# Editing a nanobody against FeoA

The target is the iron transporter FeoA from Helicobacter.

Target sequence: MCLNDCKVGDKVTIKTINLKGEIFQKLLDMGFVPGATLEIRKHSLLNDPIQIKIHNYLVAIRSNEARAIEVK

Starting nanobody, numbered sequentially along its chain: QVQLQESGGGLVQPGGSLRLSCAASGRTFSRSAASWFRQAPGKEREFVATALWSGDKTFYADSVQGRFTVSRDNAKNTVYLQMNSLKPEDTAVYYCAIFRQVGDEYPEEYWGQGTQVTVSS

Computed backbone of the complex, before any changes:
């Protein structure tokens, strides 16, 4: 299951981040680490971006990034 | 190759404090996240805290916010977890982990063996 498949209100835990390079580093700098808990807060009409809560703040994640984040 | 060793665990009464250390051997922490996780018996491993290499950014699980402080000493390749106001529900094996980007490869993930923390009267 990936982050992009989650629905509003879901609380999920990051299992694996299947990204490399500067995109991965961007996520890491925002606190996206395996084991962190996410809450899906809002989907746009086009499902891109997805607003999530991580730690104590909200972040907008693009669909291509969300597809690469496995959750459980 | 990075090897991690946790230390500083032990038995402490409720309200007490402990400081955990995680010593890394091998490569430095640069461009990495150093994190603490914990696992109580019969439960899944859960996130506790993380410290980023860039800036002084730290993140905490809601259950430990305000009581735990994560920090790191890059010169010593060591990550610390200061745990204050300990509660019985903090009892767990605590693991440190390093998540690190290297070139164009998938991220590297390194785990320690764990250190036991027991909070009991």
């Amino acid at each position: 299951m990936c982050l992009n498949d989650c629905k509003v209100g879901d609380k999920v835990t990051i299992k694996t981040i299947n990204l490399k390079g500067e995109i991965f580093q961007k996520l890491l700098d925002m606190g996206f680490v395996p084991g962190a808990t996410l809450e899906i807060r809002k989907h746009s009409l086009l499902n891109d971006p997805i607003q999530i809560k991580i730690h104590n703040y909200l972040v907008a994640i693009r669909s291509n990034e969300a597809r690469a984040i496995e959750v459980k | 190759q990075v090897q991690l060793q946790e230390s500083g665990g032990g038995l402490v009464q409720p309200g007490g404090s402990l400081r955990l250390s995680c010593a890394a051997s091998g490569r430095t922490f640069s461009r990495s996240a150093a994190s603490w996780f914990r696992q109580a018996p019969g439960k899944e491993r859960e996130f506790v805290a993380t410290a980023l290499w860039s800036g002084d950014k730290t993140f905490y699980a809601d259950s430990v916010q305000g009581r735990f402080t994560v920090s790191r000493d890059n010169a010593k390749n060591t990550v610390y977890l200061q745990m204050n106001s300990l509660k019985p529900e903090d009892t767990a094996v605590y693991y440190c982990a390093i998540f690190r980007q290297v070139g164009d490869e998938y991220p590297e993930e390194y785990w320690g063996q764990g250190t036991q923390v027991t909070v009991s009267s």

All structures and binding effects described here are computed predictions, not laboratory measurements.

## Round 1: Thr50Lys/Ser54Pro

After Thr50Lys/Ser54Pro, does predicted binding go down? Yes, sharply. In the starting design, our first parent, these CDR2 residues only graze FeoA's Val33 and Asp29, respectively. The variant cannot be placed reliably. Lysine may fit poorly beside the nonpolar valine, or proline may distort the loop.

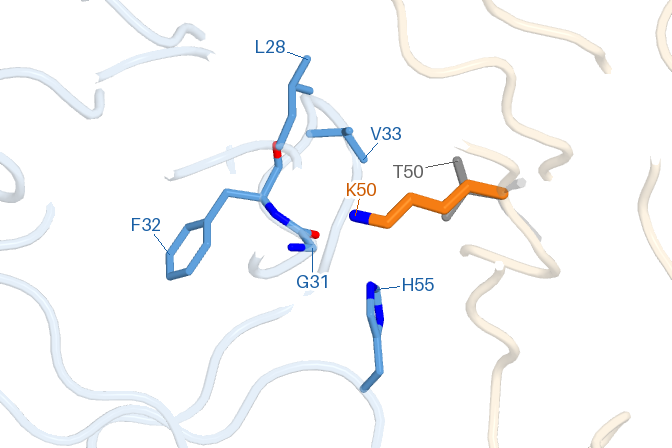
Thr50Lys near FeoA's Leu28, Val33 and His55, with the old side chain gray, the new one orange and target residues blue. These views use one predicted model apiece and draw its polar contacts as dashes; the text goes by what most predictions agree on, which may be fewer bonds.

## Round 2: Ser54Arg/Gly55Ser

Is Ser54Arg/Gly55Ser expected to bind worse? No, better, and it becomes the parent. Ser54 brushed FeoA's Asp29, while neither new CDR2 residue keeps a steady hold on the target, so contacts do not explain the gain.

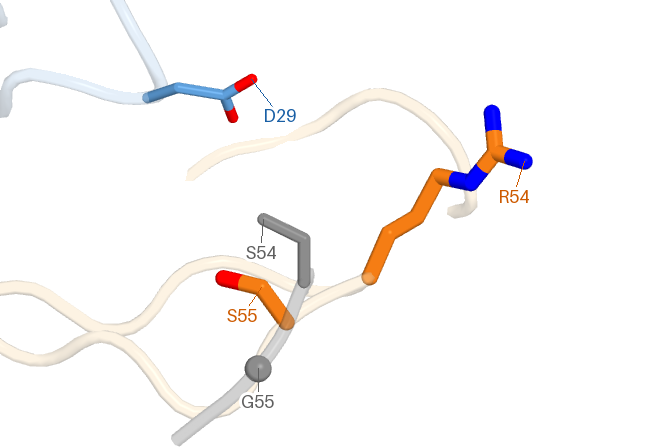
Ser54Arg/Gly55Ser beside FeoA's Asp29.

## Round 3: Arg31Ile/Pro107Glu

Would Arg31Ile/Pro107Glu be preferred over the parent? No, the parent is predicted to bind far better. Its Arg31 in CDR1 lies against FeoA's Gln25, with a backbone hydrogen bond, and Pro107 in CDR3 rests on FeoA's Phe24. The variant has no dependable pose, perhaps because a charged glutamate suits that aromatic surface poorly.

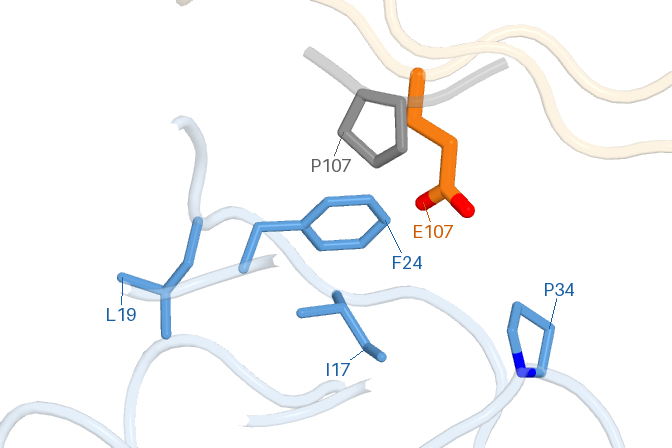
Pro107Glu near FeoA's Ile17, Leu19, Phe24 and Pro34.

## Round 4: Arg31Ile/Gln101Ala

What is the net effect of Arg31Ile/Gln101Ala? About none on computed binding, so the parent stays. Ile31 lets go of FeoA's Gln25. In CDR3, Ala101 still meets the target's Phe24 but loses Gly21 and a hydrogen bond to Gln25. The binder's Ser32 now bonds to Gln25, which may compensate.

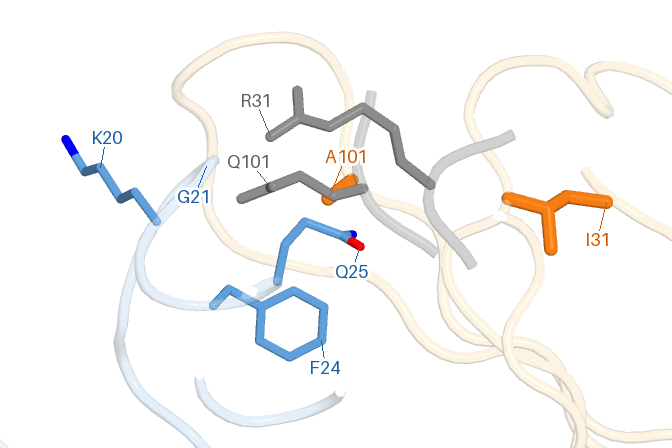
Arg31Ile/Gln101Ala near FeoA's Gly21, Phe24 and Gln25.

## Round 5: Asp104Glu/Pro107Val

What would you expect Asp104Glu/Pro107Val to do to binding? The prediction is a large weakening. The parent's Asp104 only skims FeoA's Lys20 and Gly21, while Pro107 sits on the target's Phe24. No convincing complex emerges for the variant. Valine is also nonpolar, so proline's rigid ring may be what matters, though neither edit is tested alone.

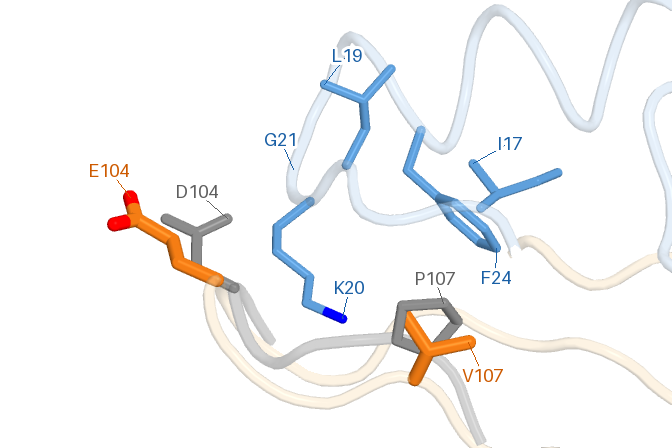
Asp104Glu/Pro107Val near FeoA's Lys20, Gly21 and Phe24.

## Round 6: Leu52His/Glu109Leu

Does Leu52His/Glu109Leu strengthen, weaken or preserve binding? It strengthens it greatly, by the computed estimate, and both edits carry forward. His52 meets FeoA's Leu28 and Asp29, as leucine did. In CDR3, Leu109 settles onto the target's Pro34, which glutamate hardly reached. The binder's Phe99 also trades FeoA's Val33 for Ile17 and Phe24. Replacing a charge with a nonpolar side chain beside this hydrophobic patch plausibly helps, although His52 could contribute.

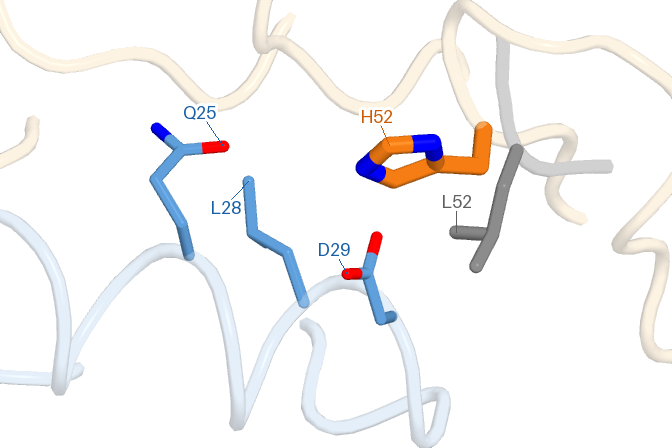
Leu52His near FeoA's Gln25, Leu28 and Asp29.

## Round 7: Phe99Ile/Leu109Val

Does modelled binding fall after Phe99Ile/Leu109Val? Yes, steeply. Phe99 in CDR3 spans FeoA's Ile17, Phe24, Leu28 and Pro34; isoleucine loses Ile17 and Phe24 while picking up Val33. Val109 scarcely reaches the target's Pro34. The smaller side chains seem to leave the patch poorly covered.

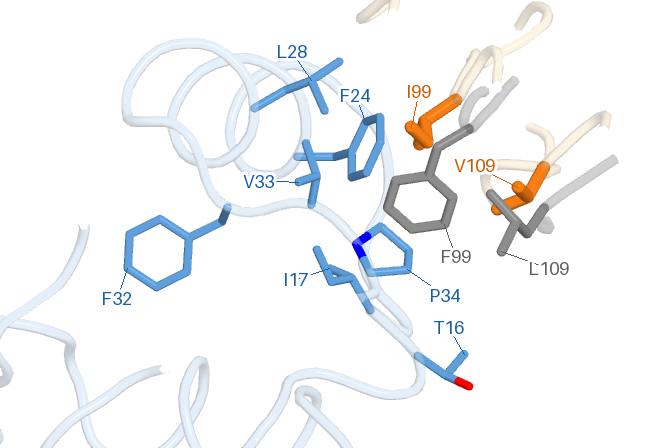
Phe99Ile/Leu109Val near FeoA's Ile17, Phe24, Leu28 and Pro34.

## Round 8: Arg31Pro/Ser35Phe/Phe59Val

Is Arg31Pro/Ser35Phe/Phe59Val predicted to bind worse? Yes, much worse, with no trustworthy placement. In the parent, Arg31 holds FeoA's Gln25, Ser35 grazes its Val33, and Phe59 in CDR2 covers its Met30, Gly31 and His55. A constrained CDR1, crowding at position 35 or the lost ring at 59 could each be responsible.

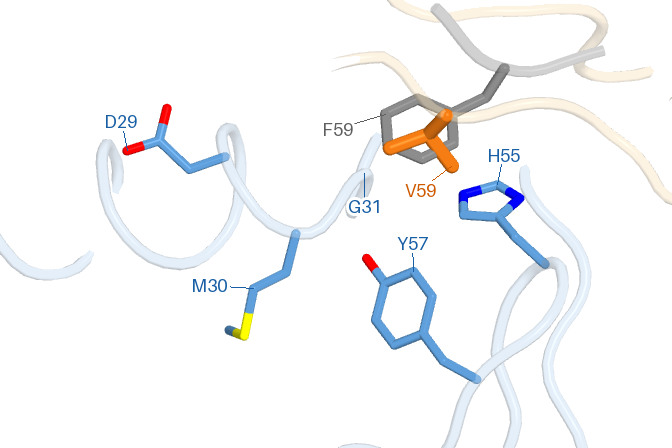
Phe59Val near FeoA's Met30, Gly31, His55 and Tyr57.

## Round 9: Ala33Ile/Tyr106Ile/Pro107Leu

Would Ala33Ile/Tyr106Ile/Pro107Leu be the better choice for engaging FeoA? No, predictions strongly favor the parent. There, Ala33 lightly touches the target's Leu28 and Val33, Tyr106 lies along its Asn18, Leu19 and Lys20, and Pro107 meets its Phe24. The variant's pose is uncertain. Removing both CDR3 rings may spoil the loop's fit, or Ile33 may be too bulky.

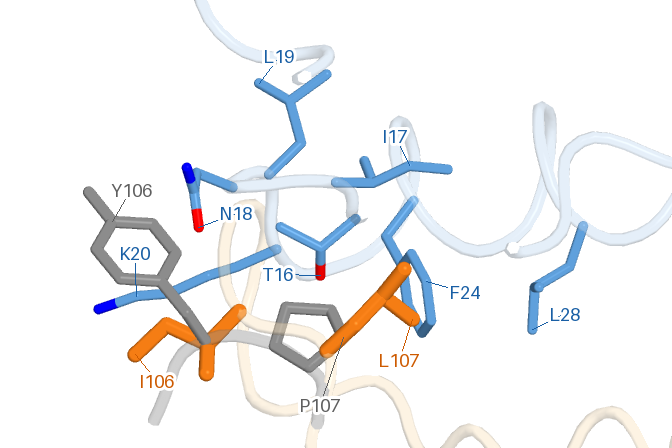
Tyr106Ile/Pro107Leu, with the variant laid onto the parent's pose, near FeoA's Asn18, Leu19, Lys20 and Phe24.

## Round 10: His52Leu/Asp56Thr/Lys57Pro

What does His52Leu/Asp56Thr/Lys57Pro do on balance? It brings a gain in predicted binding and becomes the parent. The restored Leu52 keeps FeoA's Leu28 and Asp29. As before, position 56 has no lasting contact and 57 only brushes Asp29. Over in CDR1, Arg31 now lies against the target's Gly21 and Phe24 and hydrogen-bonds to the Gly21 backbone. Proline may stiffen CDR2 and adjust the binder's seating, but no edit is isolated.

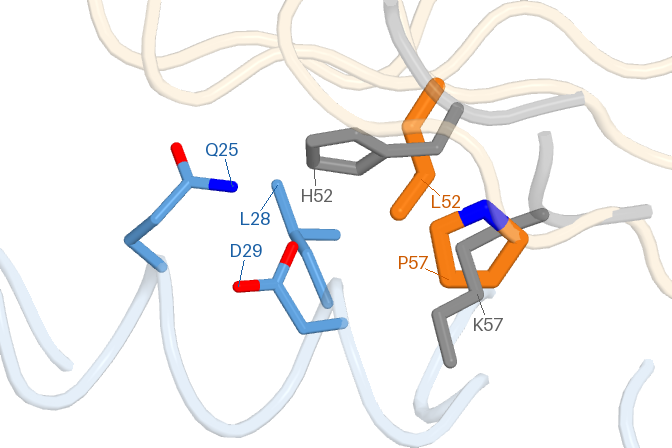
His52Leu/Lys57Pro near FeoA's Gln25, Leu28 and Asp29.

## Round 11: Phe99Leu/Leu109Phe

What, if anything, should Phe99Leu/Leu109Phe do to binding? It is expected to weaken it greatly. Leu99 keeps FeoA's Phe24 and Pro34 but loses Thr16, Ile17 and Leu28. Phe109 simply takes over the contact with Pro34. A ring at 109 apparently cannot replace the broad reach of one at 99.

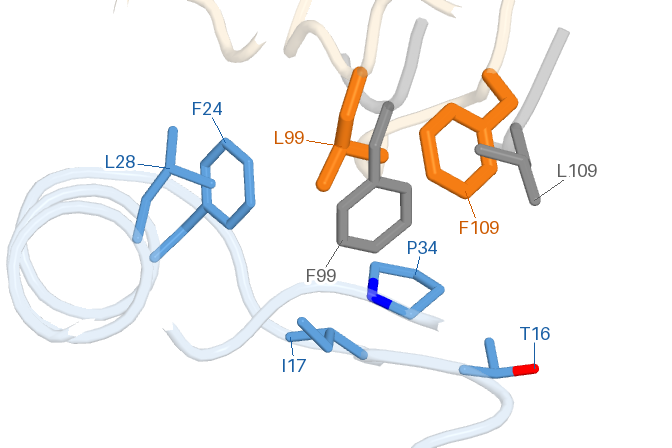
Phe99Leu/Leu109Phe near FeoA's Thr16, Ile17, Phe24, Leu28 and Pro34.

## Round 12: Thr50Leu/Phe99Ile/Pro107Arg

What is your estimate for Thr50Leu/Phe99Ile/Pro107Arg: stronger, weaker or unchanged? Far weaker, as modelled, with no reliable pose. The parent's Thr50 rests on FeoA's Val33, while Phe99 and Pro107 share the patch around the target's Phe24. Shrinking one and charging the other probably disrupts that packing, and Leu50 may add crowding.

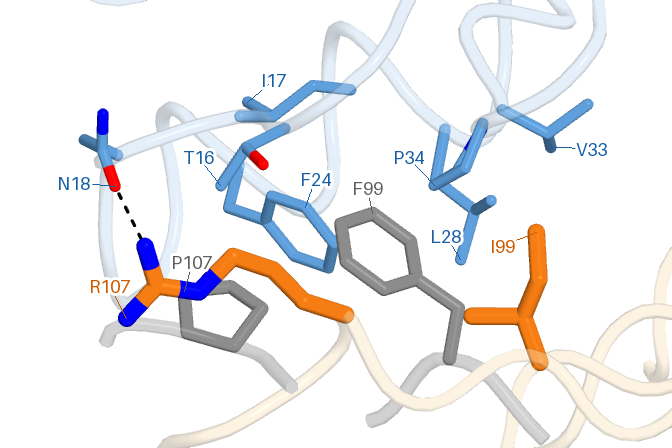
Phe99Ile/Pro107Arg near FeoA's Ile17, Phe24, Leu28 and Pro34.

## Round 13: Arg31Gln/Ser55Thr/Glu105Met

With Arg31Gln/Ser55Thr/Glu105Met, does predicted binding drop? Yes, it does. Gln31 still touches FeoA's Gln25 but lacks arginine's salt bridge to Glu22 and its hold on Gly21 and Phe24. Thr55 loses serine's hydrogen bond to the target's Asp29, while position 105 only skims its Lys20 either way. The lost polar interactions are the likely cost.

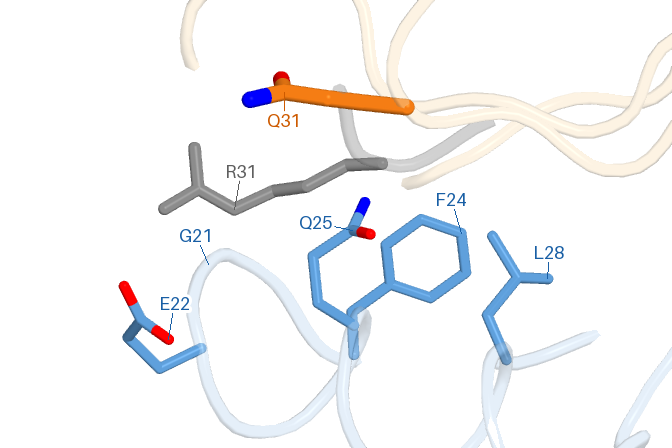
Arg31Gln near FeoA's Gly21, Glu22, Phe24 and Gln25.

## Round 14: Phe59Thr/Pro107Gln

Will Phe59Thr/Pro107Gln bind worse in the prediction? Yes, far worse, and its position on FeoA is unresolved. Phe59 covered the target's Met30, Gly31 and His55, and Pro107 its Phe24. Polar side chains probably substitute poorly for these nonpolar rings, though their effects cannot be separated.

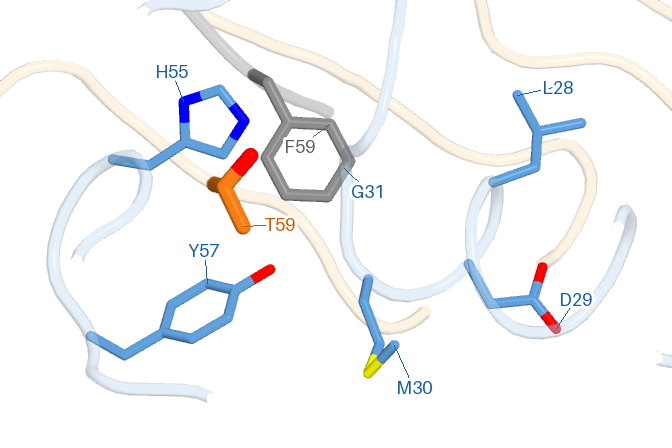
Phe59Thr near FeoA's Met30, Gly31 and His55.

## Round 15: Phe99Leu/Gln101Ala

Would Phe99Leu/Gln101Ala be favored over the parent? No, the parent's computed binding is much stronger. Leu99 again gives up FeoA's Thr16, Ile17 and Leu28. Ala101 keeps the target's Phe24 but loses Lys20 and the hydrogen bond to the Gly21 backbone. Gln101Ala was tolerated in round 4, which points toward Leu99, although that parent differed.

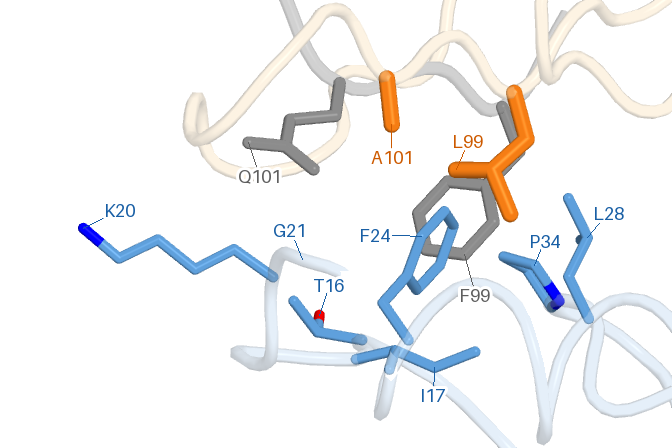
Phe99Leu/Gln101Ala near FeoA's Ile17, Lys20, Gly21 and Phe24.

## Round 16: Ser30Trp/Arg31Leu

What is the overall effect of Ser30Trp/Arg31Leu? A large loss in predicted binding. Ser30 grazed FeoA's Gln25, and Arg31 engaged its Gly21, Glu22, Phe24 and Gln25; neither replacement holds the target steadily. Leucine cannot reproduce arginine's charge pairing, and a new salt bridge from the binder's Glu44 to FeoA's Lys72 apparently fails to compensate.

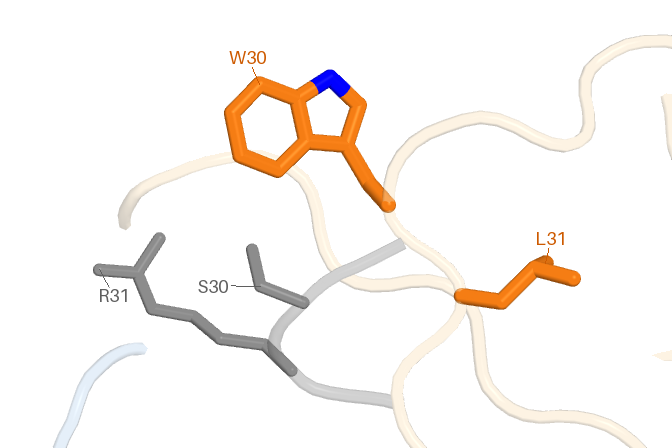
Ser30Trp/Arg31Leu, with the parent laid onto the new pose and no target residue close enough to draw.

## Round 17: Ser55Gly/Phe99Leu

How would you expect Ser55Gly/Phe99Leu to affect binding? It is predicted to weaken it severely. Gly55 has no hydroxyl to bond with FeoA's Asp29, and Leu99 again retains only the target's Phe24 and Pro34. The binder's Arg31 also loses its bond to FeoA's Gly21. Every Phe99 replacement fares badly, suggesting that the ring matters, though each comes with other edits.

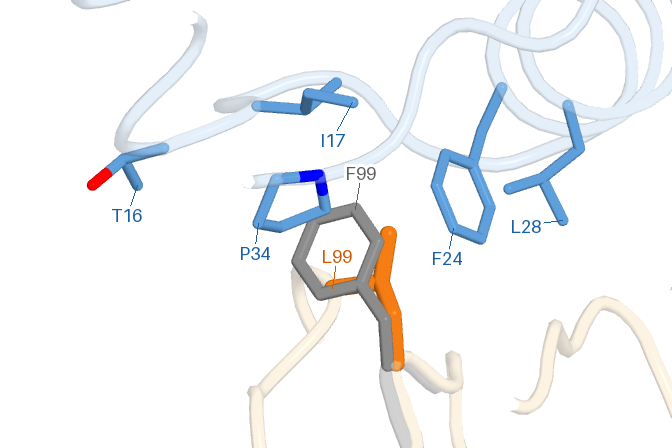
Phe99Leu near FeoA's Thr16, Ile17, Phe24, Leu28 and Pro34.

## The resulting design and what FeoA wants

The best design comes from round 10. It carries Ser54Arg/Gly55Ser/Asp56Thr/Lys57Pro/Glu109Leu, has a confidently modelled interface, and is predicted to bind far better than the start.

Final sequence: QVQLQESGGGLVQPGGSLRLSCAASGRTFSRSAASWFRQAPGKEREFVATALWRSTPTFYADSVQGRFTVSRDNAKNTVYLQMNSLKPEDTAVYYCAIFRQVGDEYPELYWGQGTQVTVSS

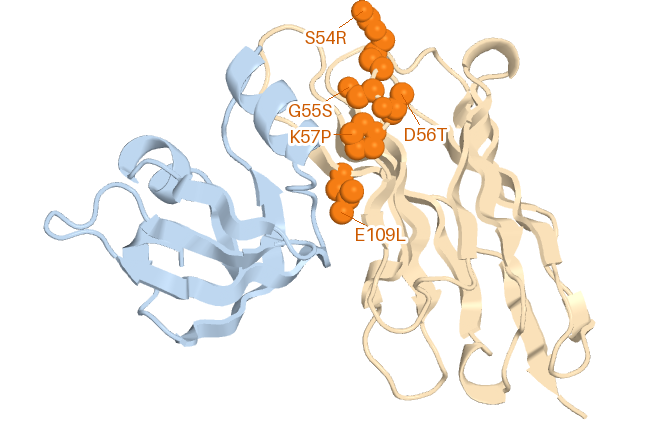
The final complex, with FeoA pale blue, the nanobody pale orange and side chains that differ from the start as orange spheres.

The predictions favor nonpolar cover over FeoA's Ile17, Phe24, Leu28 and Pro34, supplied by the binder's aromatic Phe99, compact Pro107 and aliphatic Leu109. Other binder rings extend it: Tyr106 along the target's Asn18 to Lys20, Phe59 on its Met30, Gly31 and His55, and the unedited framework residues Phe37 and Phe47 around its Pro34 and Gly35.

They also favor polar partners for the target's acids, with a long, positive Arg31 for Glu22 and a small, hydrogen-bonding Ser55 for Asp29. Nearby, the binder's modest Thr50 fits against FeoA's Val33, and Leu52 against its Leu28 and Asp29.

Because edits always come in groups, these preferences are inferences. The predictions argue against replacing Pro107, trading the aromatic rings at 59, 99 or 106 for smaller side chains, adding bulk at 33, 35 or 50, and removing Arg31 once it is fully engaged.